User: The target is an anti-sigma factor antagonist from Actinomycetota.

Target sequence: MEGPQRRHGDSGDSVGELAEGRAAEIVIDTGIEPTGAPLITVSGELDSSNVASLEAAIASITAERPERLVFDLSGLRFMDSAGISALIGATGKVRDVRLREPSQAVRRVIELTGLTGVLPIGP

Starting nanobody, numbered sequentially along the chain: EVQLQASGGGFVQPGGSLRLSCAASGYTLSDYVIGWFRQAPGKEREFVSAINTGDYVRTYYADSVKGRFTISRDNSKNTVYLQMNSLRAEDTATYYCAPLDEYVSAVLSGSDDYWGQGTQVTVSS

Modelled complex:
């Protein structure tokens, strides 16, 4: 039980361990890029345990029926098939979807699957 | 795990046409992004086409098949189709259908997991 007890450092959850713990897994921020298009920033590691947070952000933004949606992936260290599936789902709701600044690891995932034509890394 | 049944392959001359079918029992195909993939002998599986779920039913094609292949879905038959026109020798392969996320997972894990038997398309020159 040493793992849970070591979360006693989380007794200062407001100090940042709780915030870092939740932020270290996945952090989803929404905004507007300079061109006026909606922007979703994804930071951390994306997998099936947390992909629902990304799906919720996508659903909220696409309810406004934007013509363009940008994903800033510069803070995303890892993405599995659940993450890919969520991004592909966005392409069904928005005509112009772009992935910005994926790490080499994330880019390799998209390239290995042969899906660069489905998930465009822009420009 | 989801396993889909591809069918409709055959032997065809260059320039000919075939329509492949992808059917499943026990679940609704329109809830998944369904892809077509192919594998020629000695080559890795490659993406051919996909059909999305969202409000805009979007279709995607590998560059090598754009303008010749058309993916579609008939929800009343719970079936996805791949219409292949203007077939070429390089289209010769075993064709498979699967949810796109299962394909991605298989590629990333290096798995040789079997997606059903697939359907053989042979284009003889």
């Amino acid at each position: 039980m040493e793992g849970p007890q070591r979360r006693h450092g989380d007794s200062g959850d407001s100090v940042g361990e709780l915030a870092e713990g939740r932020a270290a897994e996945i952090v989803i921020d929404t905004g507007i890029e300079p061109t006026g298009a909606p922007l979703i920033t994804v930071s951390g590691e994306l997998d099936s345990s947390n992909v629902a947070s990304l799906e919720a952000a996508i659903a909220s933004i696409t309810a406004e029926r934007p013509e363009r949606l940008v994903f800033d992936l510069s803070g995303l260290r890892f993405m599995d098939s659940a993450g890919i599936s969520a991004l592909i789902g966005a392409t069904g709701k928005v005509r112009d979807v772009r992935l910005r600044e994926p790490s080499q690891a994330v880019r390799r995932v998209i390239e290995l699957t042969g899906l660069t034509g489905v998930l465009p890394i822009g420009p | 795990e989801v396993q889909l049944q591809a069918s409709g392959g055959g032997f065809v001359q260059p320039g000919g046409s075939l329509r492949l079918s992808c059917a499943a029992s026990g679940y609704t195909l329109s809830d998944y992004v369904i892809g077509w993939f192919r594998q020629a002998p000695g080559k890795e599986r490659e993406f051919v086409s996909a059909i999305n779920t969202g409000d805009y039913v979007r279709t995607y094609y590998a560059d090598s098949v754009k303008g010749r292949f058309t993916i579609s879905r008939d929800n009343s038959k719970n079936t996805v189709y791949l219409q292949m026109n203007s077939l070429r020798a390089e289209d010769t392969a075993t064709y498979y259908c699967a949810p796109l996320d299962e394909y991605v997972s298989a590629v990333l894990s290096g798995s040789d997991d079997y997606w059903g038997q697939g359907t053989q398309v042979t284009v003889s020159s």

Advisor: All structures and binding changes here are a computational model's predictions, not measurements.

User: What does Arg58Asn do in the nanobody's CDR2?

Advisor: It is predicted to boost binding. Arg58 hydrogen-bonds to the target backbone at Thr91, Val94 and Arg95, but holds its positive charge close to that of Arg95. Neutral asparagine keeps the Thr91 bond, and relief from repulsion probably outweighs the lost contacts. This candidate becomes the parent.

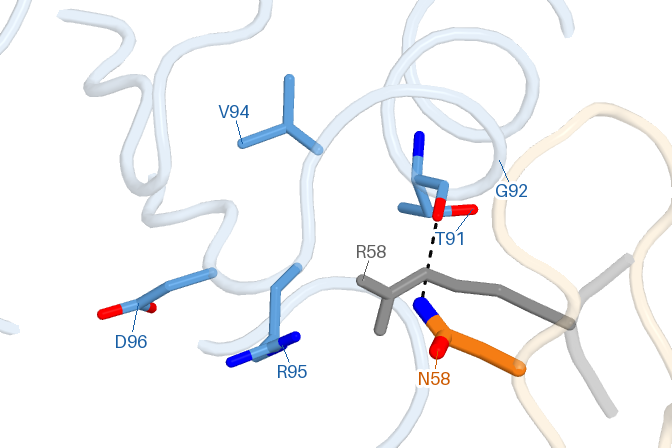
Arg58Asn near target Thr91, Val94 and Arg95, with the old side chain gray, the new one orange and target residues blue. Throughout, dashed lines are the polar contacts of just the one model drawn; some don't hold up in repeat predictions, and the text doesn't count them.

User: And Asn52Ser + Thr53Ser, also in CDR2?

Advisor: This candidate is more likely to bind, by the model. Ser52 rests against target Thr91, where asparagine made hydrogen bonds, while position 53 still only grazes Gly92. Elsewhere, binder Tyr56 and Tyr60 lose hydrogen bonds, but Asp101 gains one to target Ser85 and Leu100 reaches Val118. Smaller side chains may let the interface settle differently. Both mutations carry forward.

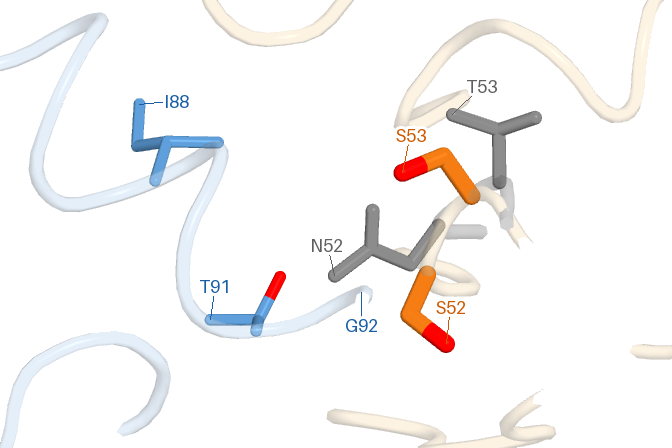
Asn52Ser + Thr53Ser beside target Ile88, Thr91 and Gly92.

User: What about Ser52Asn + Asp101Tyr?

Advisor: The pair is predicted to diminish binding. Asn52 recovers a hydrogen bond to the target's Thr91 backbone, but in CDR3, tyrosine gives up aspartate's bond to Ser85 and hardly reaches the target. Either mutation could be responsible, and the parent stays.

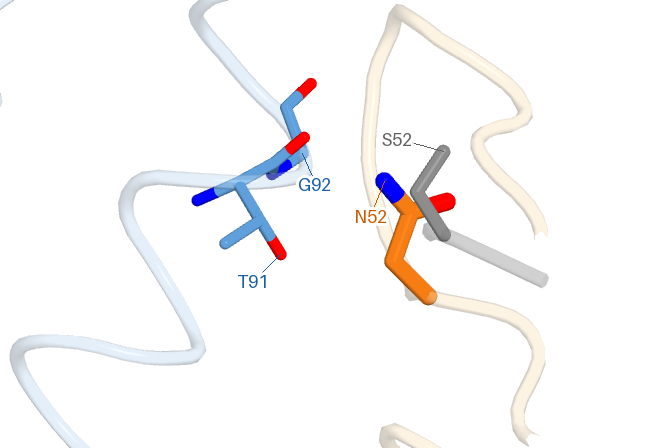
Ser52Asn beside target Thr91 and Gly92.

User: How does Leu100Phe + Ser105Val fare in CDR3?

Advisor: Predicted binding drops sharply. Leu100 lies against the target's hydrophobic Ile88, Leu115 and Val118, and phenylalanine loses Val118. Position 105 only brushes Ser81 either way. The nanobody shifts, and its Tyr103 loses a hydrogen bond to the target's Thr113 backbone. The ring may fit poorly, though it isn't tested alone.

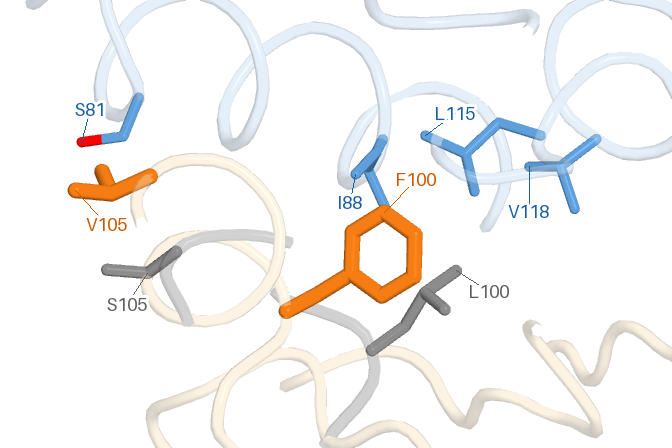
Leu100Phe + Ser105Val with target Ser81, Ile88, Leu115 and Val118.

User: What happens with Tyr56Lys + Leu100Lys?

Advisor: The model makes this candidate far less likely to bind and cannot place it reliably, so its contacts are unknown. In the parent, Tyr56 in CDR2 covers the target from Gly92 to Arg95. A lysine there could be repelled by Lys93 and Arg95, while one at 100 would bring charge to a hydrophobic patch.

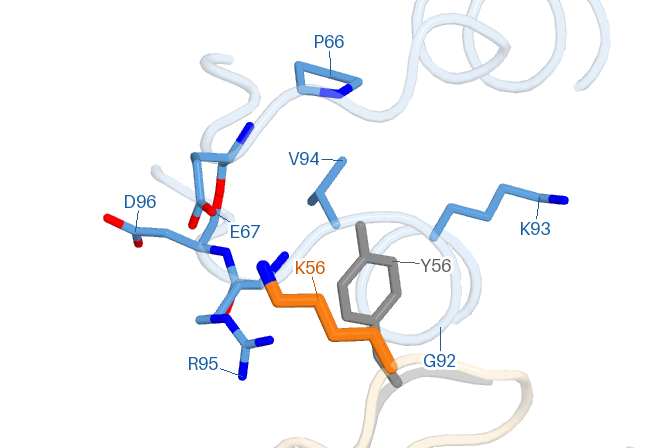
Tyr56Lys, laid onto the parent's pose, near target Glu67, Lys93 and Arg95.

User: And Val33Ala + Asp101Glu?

Advisor: Together they are predicted to boost binding. In CDR1, alanine gives up most of valine's contact with target Ile88. Glu101 still lies against Ser85, without aspartate's hydrogen bond. Binder Leu100 also loses Leu115 and Val118, and Val107 loses Leu112, so the contacts don't explain the gain. This is the new parent.

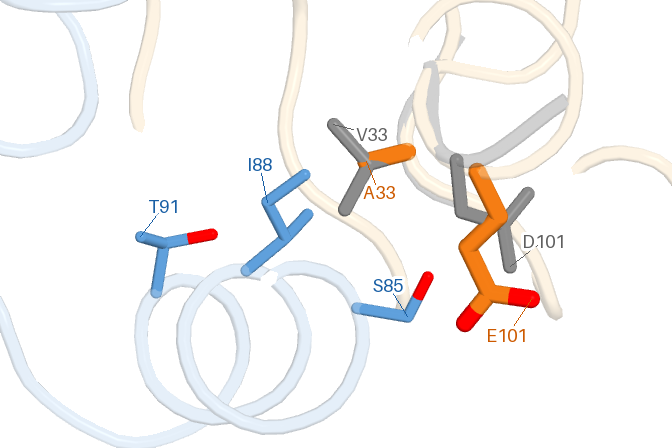
Val33Ala + Asp101Glu with target Ser85, Ile88 and Thr91.

User: What does Asn58Asp + Ser105Phe do?

Advisor: It is predicted to diminish binding greatly. In this parent, Asn58 hydrogen-bonds to the target backbone at Thr91 and Val94. Aspartate trades those bonds for a salt bridge with Arg95, and binder Ser52 leaves Thr91. Phe105 remains at the fringe of Ser81. Aspartate lacks the amide's hydrogen-bond donor, which may matter more than charge pairing.

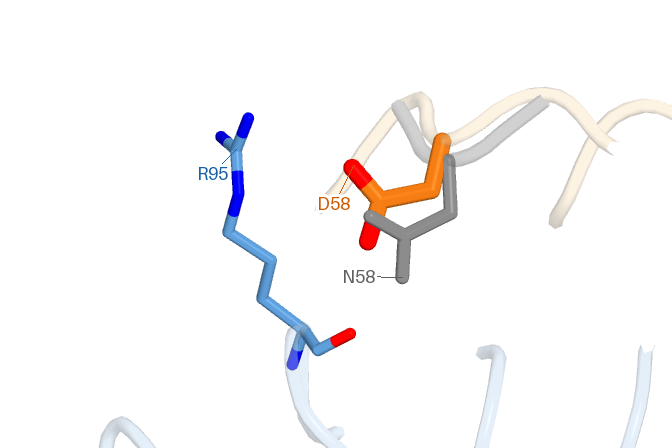
Asn58Asp beside target Arg95, with the parent laid onto the new pose.

User: How about Tyr56Trp + Leu100Ser?

Advisor: By the model, binding becomes much less likely. Tryptophan keeps tyrosine's contacts with target Lys93, Val94 and Arg95, adding Gly92 and a hydrogen bond to the Lys93 backbone. Ser100 still meets Ile88, but binder Tyr103 loses Leu115. A small polar residue facing isoleucine is a plausible cost, though the tryptophan may contribute.

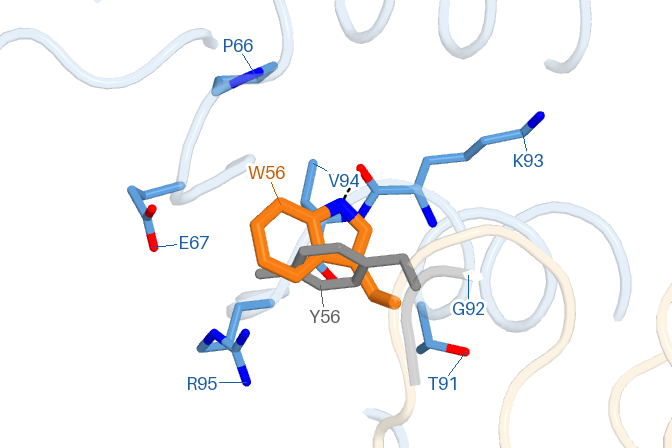
Tyr56Trp along target Gly92, Lys93, Val94 and Arg95.

User: And Asn58Val + Leu100Ala?

Advisor: The prediction is a steep fall in binding. Valine's side chain cannot make asparagine's hydrogen bonds and finds no lasting contact, while alanine scarcely reaches target Ile88. Binder Ser52 also loses Thr91. A polar anchor and a hydrophobic contact fade together, so their shares are unclear.

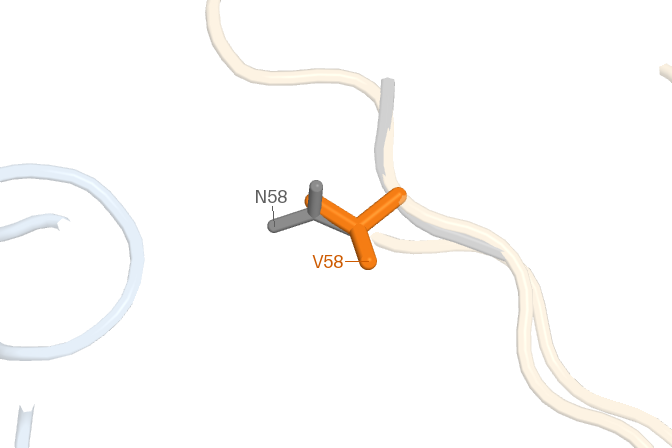
Asn58Val, with the parent laid onto the new pose and no target residue close enough to draw.

User: What does Asn58Tyr do alone?

Advisor: It is enough to diminish predicted binding severely. Tyrosine still leans on target Arg95, but the backbone bonds to Thr91 and Val94 disappear. Binder Ser52 loses Thr91, and Tyr56 loses Val94. This suggests that a compact amide both anchors CDR2 and lets its neighbors sit close.

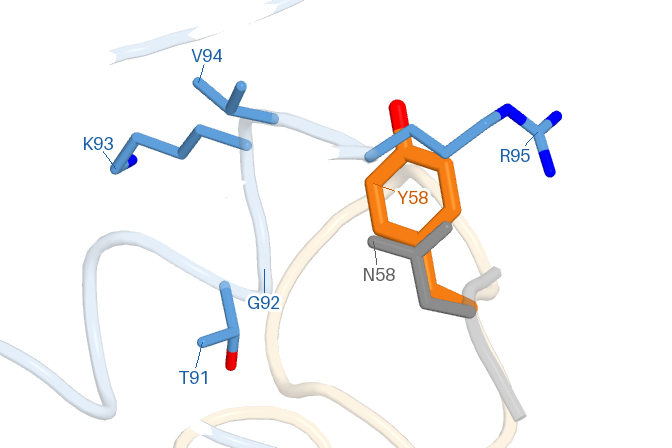
Asn58Tyr near target Thr91, Val94 and Arg95.

User: And Tyr56Ser alone?

Advisor: Predicted binding is essentially unchanged. Serine touches target Gly92 and gives up the ring's contacts with Lys93, Val94 and Arg95, so these seem to contribute little overall. The parent keeps Tyr56.

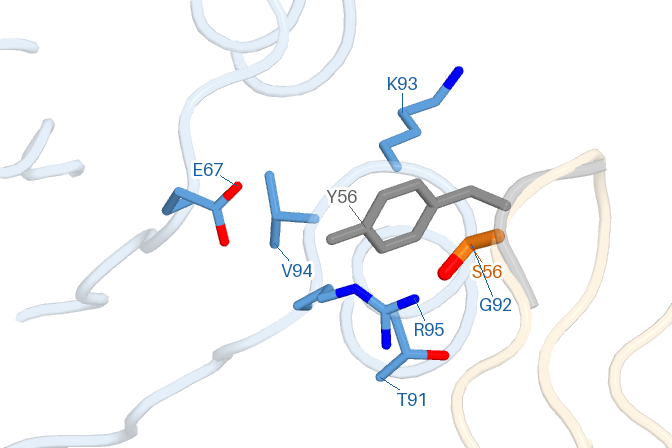
Tyr56Ser near target Gly92, Lys93, Val94 and Arg95.

User: What comes of Asn58Trp + Leu108Phe?

Advisor: This candidate is far less likely to bind, by the model. Trp58 hydrogen-bonds to target Thr91 and reaches Val118, but loses Val94 and Arg95. Binder Ser52 loses Thr91, and framework Phe47 loses Val118. In CDR3, Phe108 keeps leucine's contacts with Ser81 and Val109, exchanging Thr113 for Asp80 and Ile84. The larger rings may displace their neighbors, though neither is isolated.

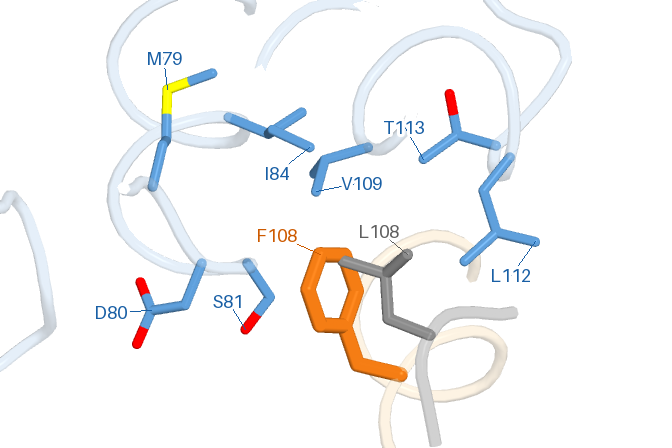
Leu108Phe among target Asp80, Ser81, Ile84, Val109 and Thr113.

User: How does Glu101Asp + Tyr103Phe compare?

Advisor: It is predicted to diminish binding. Asp101 regains the hydrogen bond to target Ser85. Phe103 stays against Thr113 but loses tyrosine's bond to that residue's backbone and its contact with Leu115, while binder Val104 leaves Ser81. The missing hydroxyl is a likely cause, but shortening residue 101 could also count.

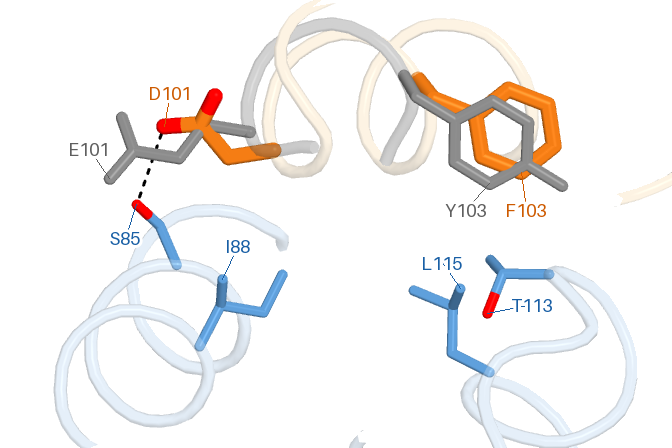
Glu101Asp + Tyr103Phe with target Ser85, Thr113 and Leu115.

User: What about Ser105Ala?

Advisor: The model sees about the same binding. Both residues only skim target Ser81, so the serine hydroxyl seems dispensable. Binder Leu100 picks up Val118 without clear benefit, and the parent stays.

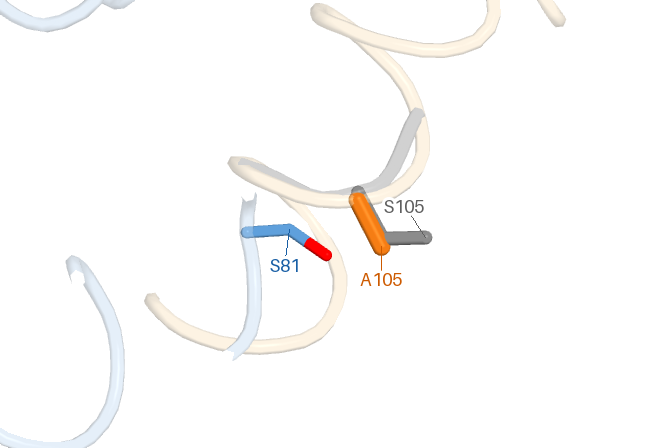
Ser105Ala beside target Ser81.

User: And Ser53Gln + Leu100Ile?

Advisor: Binding is predicted to diminish substantially. Gln53 in CDR2 only brushes target Gly89 and Gly92. Ile100 keeps leucine's contact with Ile88 and adds Leu115, while binder Ser52 loses Thr91. The longer glutamine or isoleucine's branching may disturb the fit, but the contacts leave so large a loss unexplained.

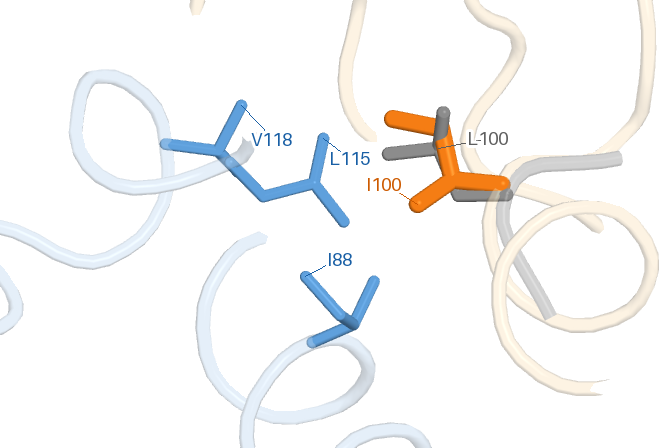
Leu100Ile with target Ile88, Leu115 and Val118.

User: Which design is best overall, and what does this target want?

Advisor: The best carries Val33Ala + Asn52Ser + Thr53Ser + Arg58Asn + Asp101Glu. It is far more likely to bind than the starting nanobody, by the model, and its predicted interface is confident.

Final sequence: EVQLQASGGGFVQPGGSLRLSCAASGYTLSDYAIGWFRQAPGKEREFVSAISSGDYVNTYYADSVKGRFTISRDNSKNTVYLQMNSLRAEDTATYYCAPLEEYVSAVLSGSDDYWGQGTQVTVSS

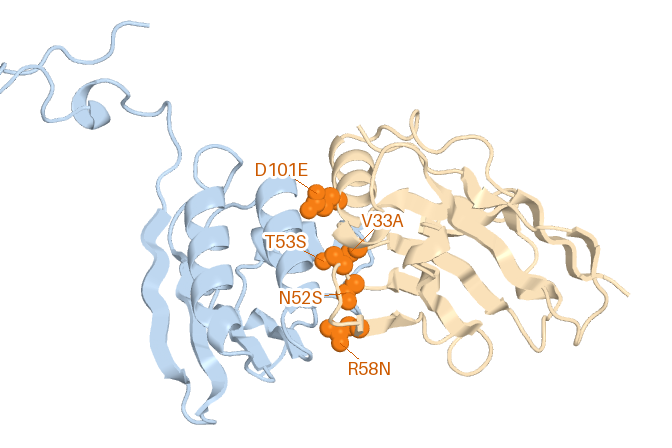
The whole final complex, with the target pale blue, the nanobody pale orange and the side chains that differ from the start as orange spheres.

The predictions favor a compact, neutral hydrogen-bonding residue at binder position 58, with asparagine engaging the target backbone at Thr91 and Val94. Arginine and tyrosine both do worse there, as do pairs containing aspartate, valine or tryptophan. Nearby, small serines at 52 and 53 are favored together, with Ser52 against Thr91.

In CDR3, the predictions favor leucine at 100 against target Ile88. Every candidate replacing it fares much worse, although each carries a second mutation. Glu101 beside Ser85 is favored together with Ala33, and Tyr103 supplies a hydroxyl that appears to bond to the Thr113 backbone. Hydrophobic Val104 and Leu108 cover the target around Ser81, Ile84, Val109 and Thr113, while framework Phe47 meets Leu115 and, with Tyr60, Val118. Of those four, only Leu108 is ever varied.

Positions 56 and 105 tolerate serine and alanine, respectively. The predictions argue against positive charge near target Arg95, bulky rings at 58, and trading the backbone hydrogen bonds for a salt bridge or more contact surface.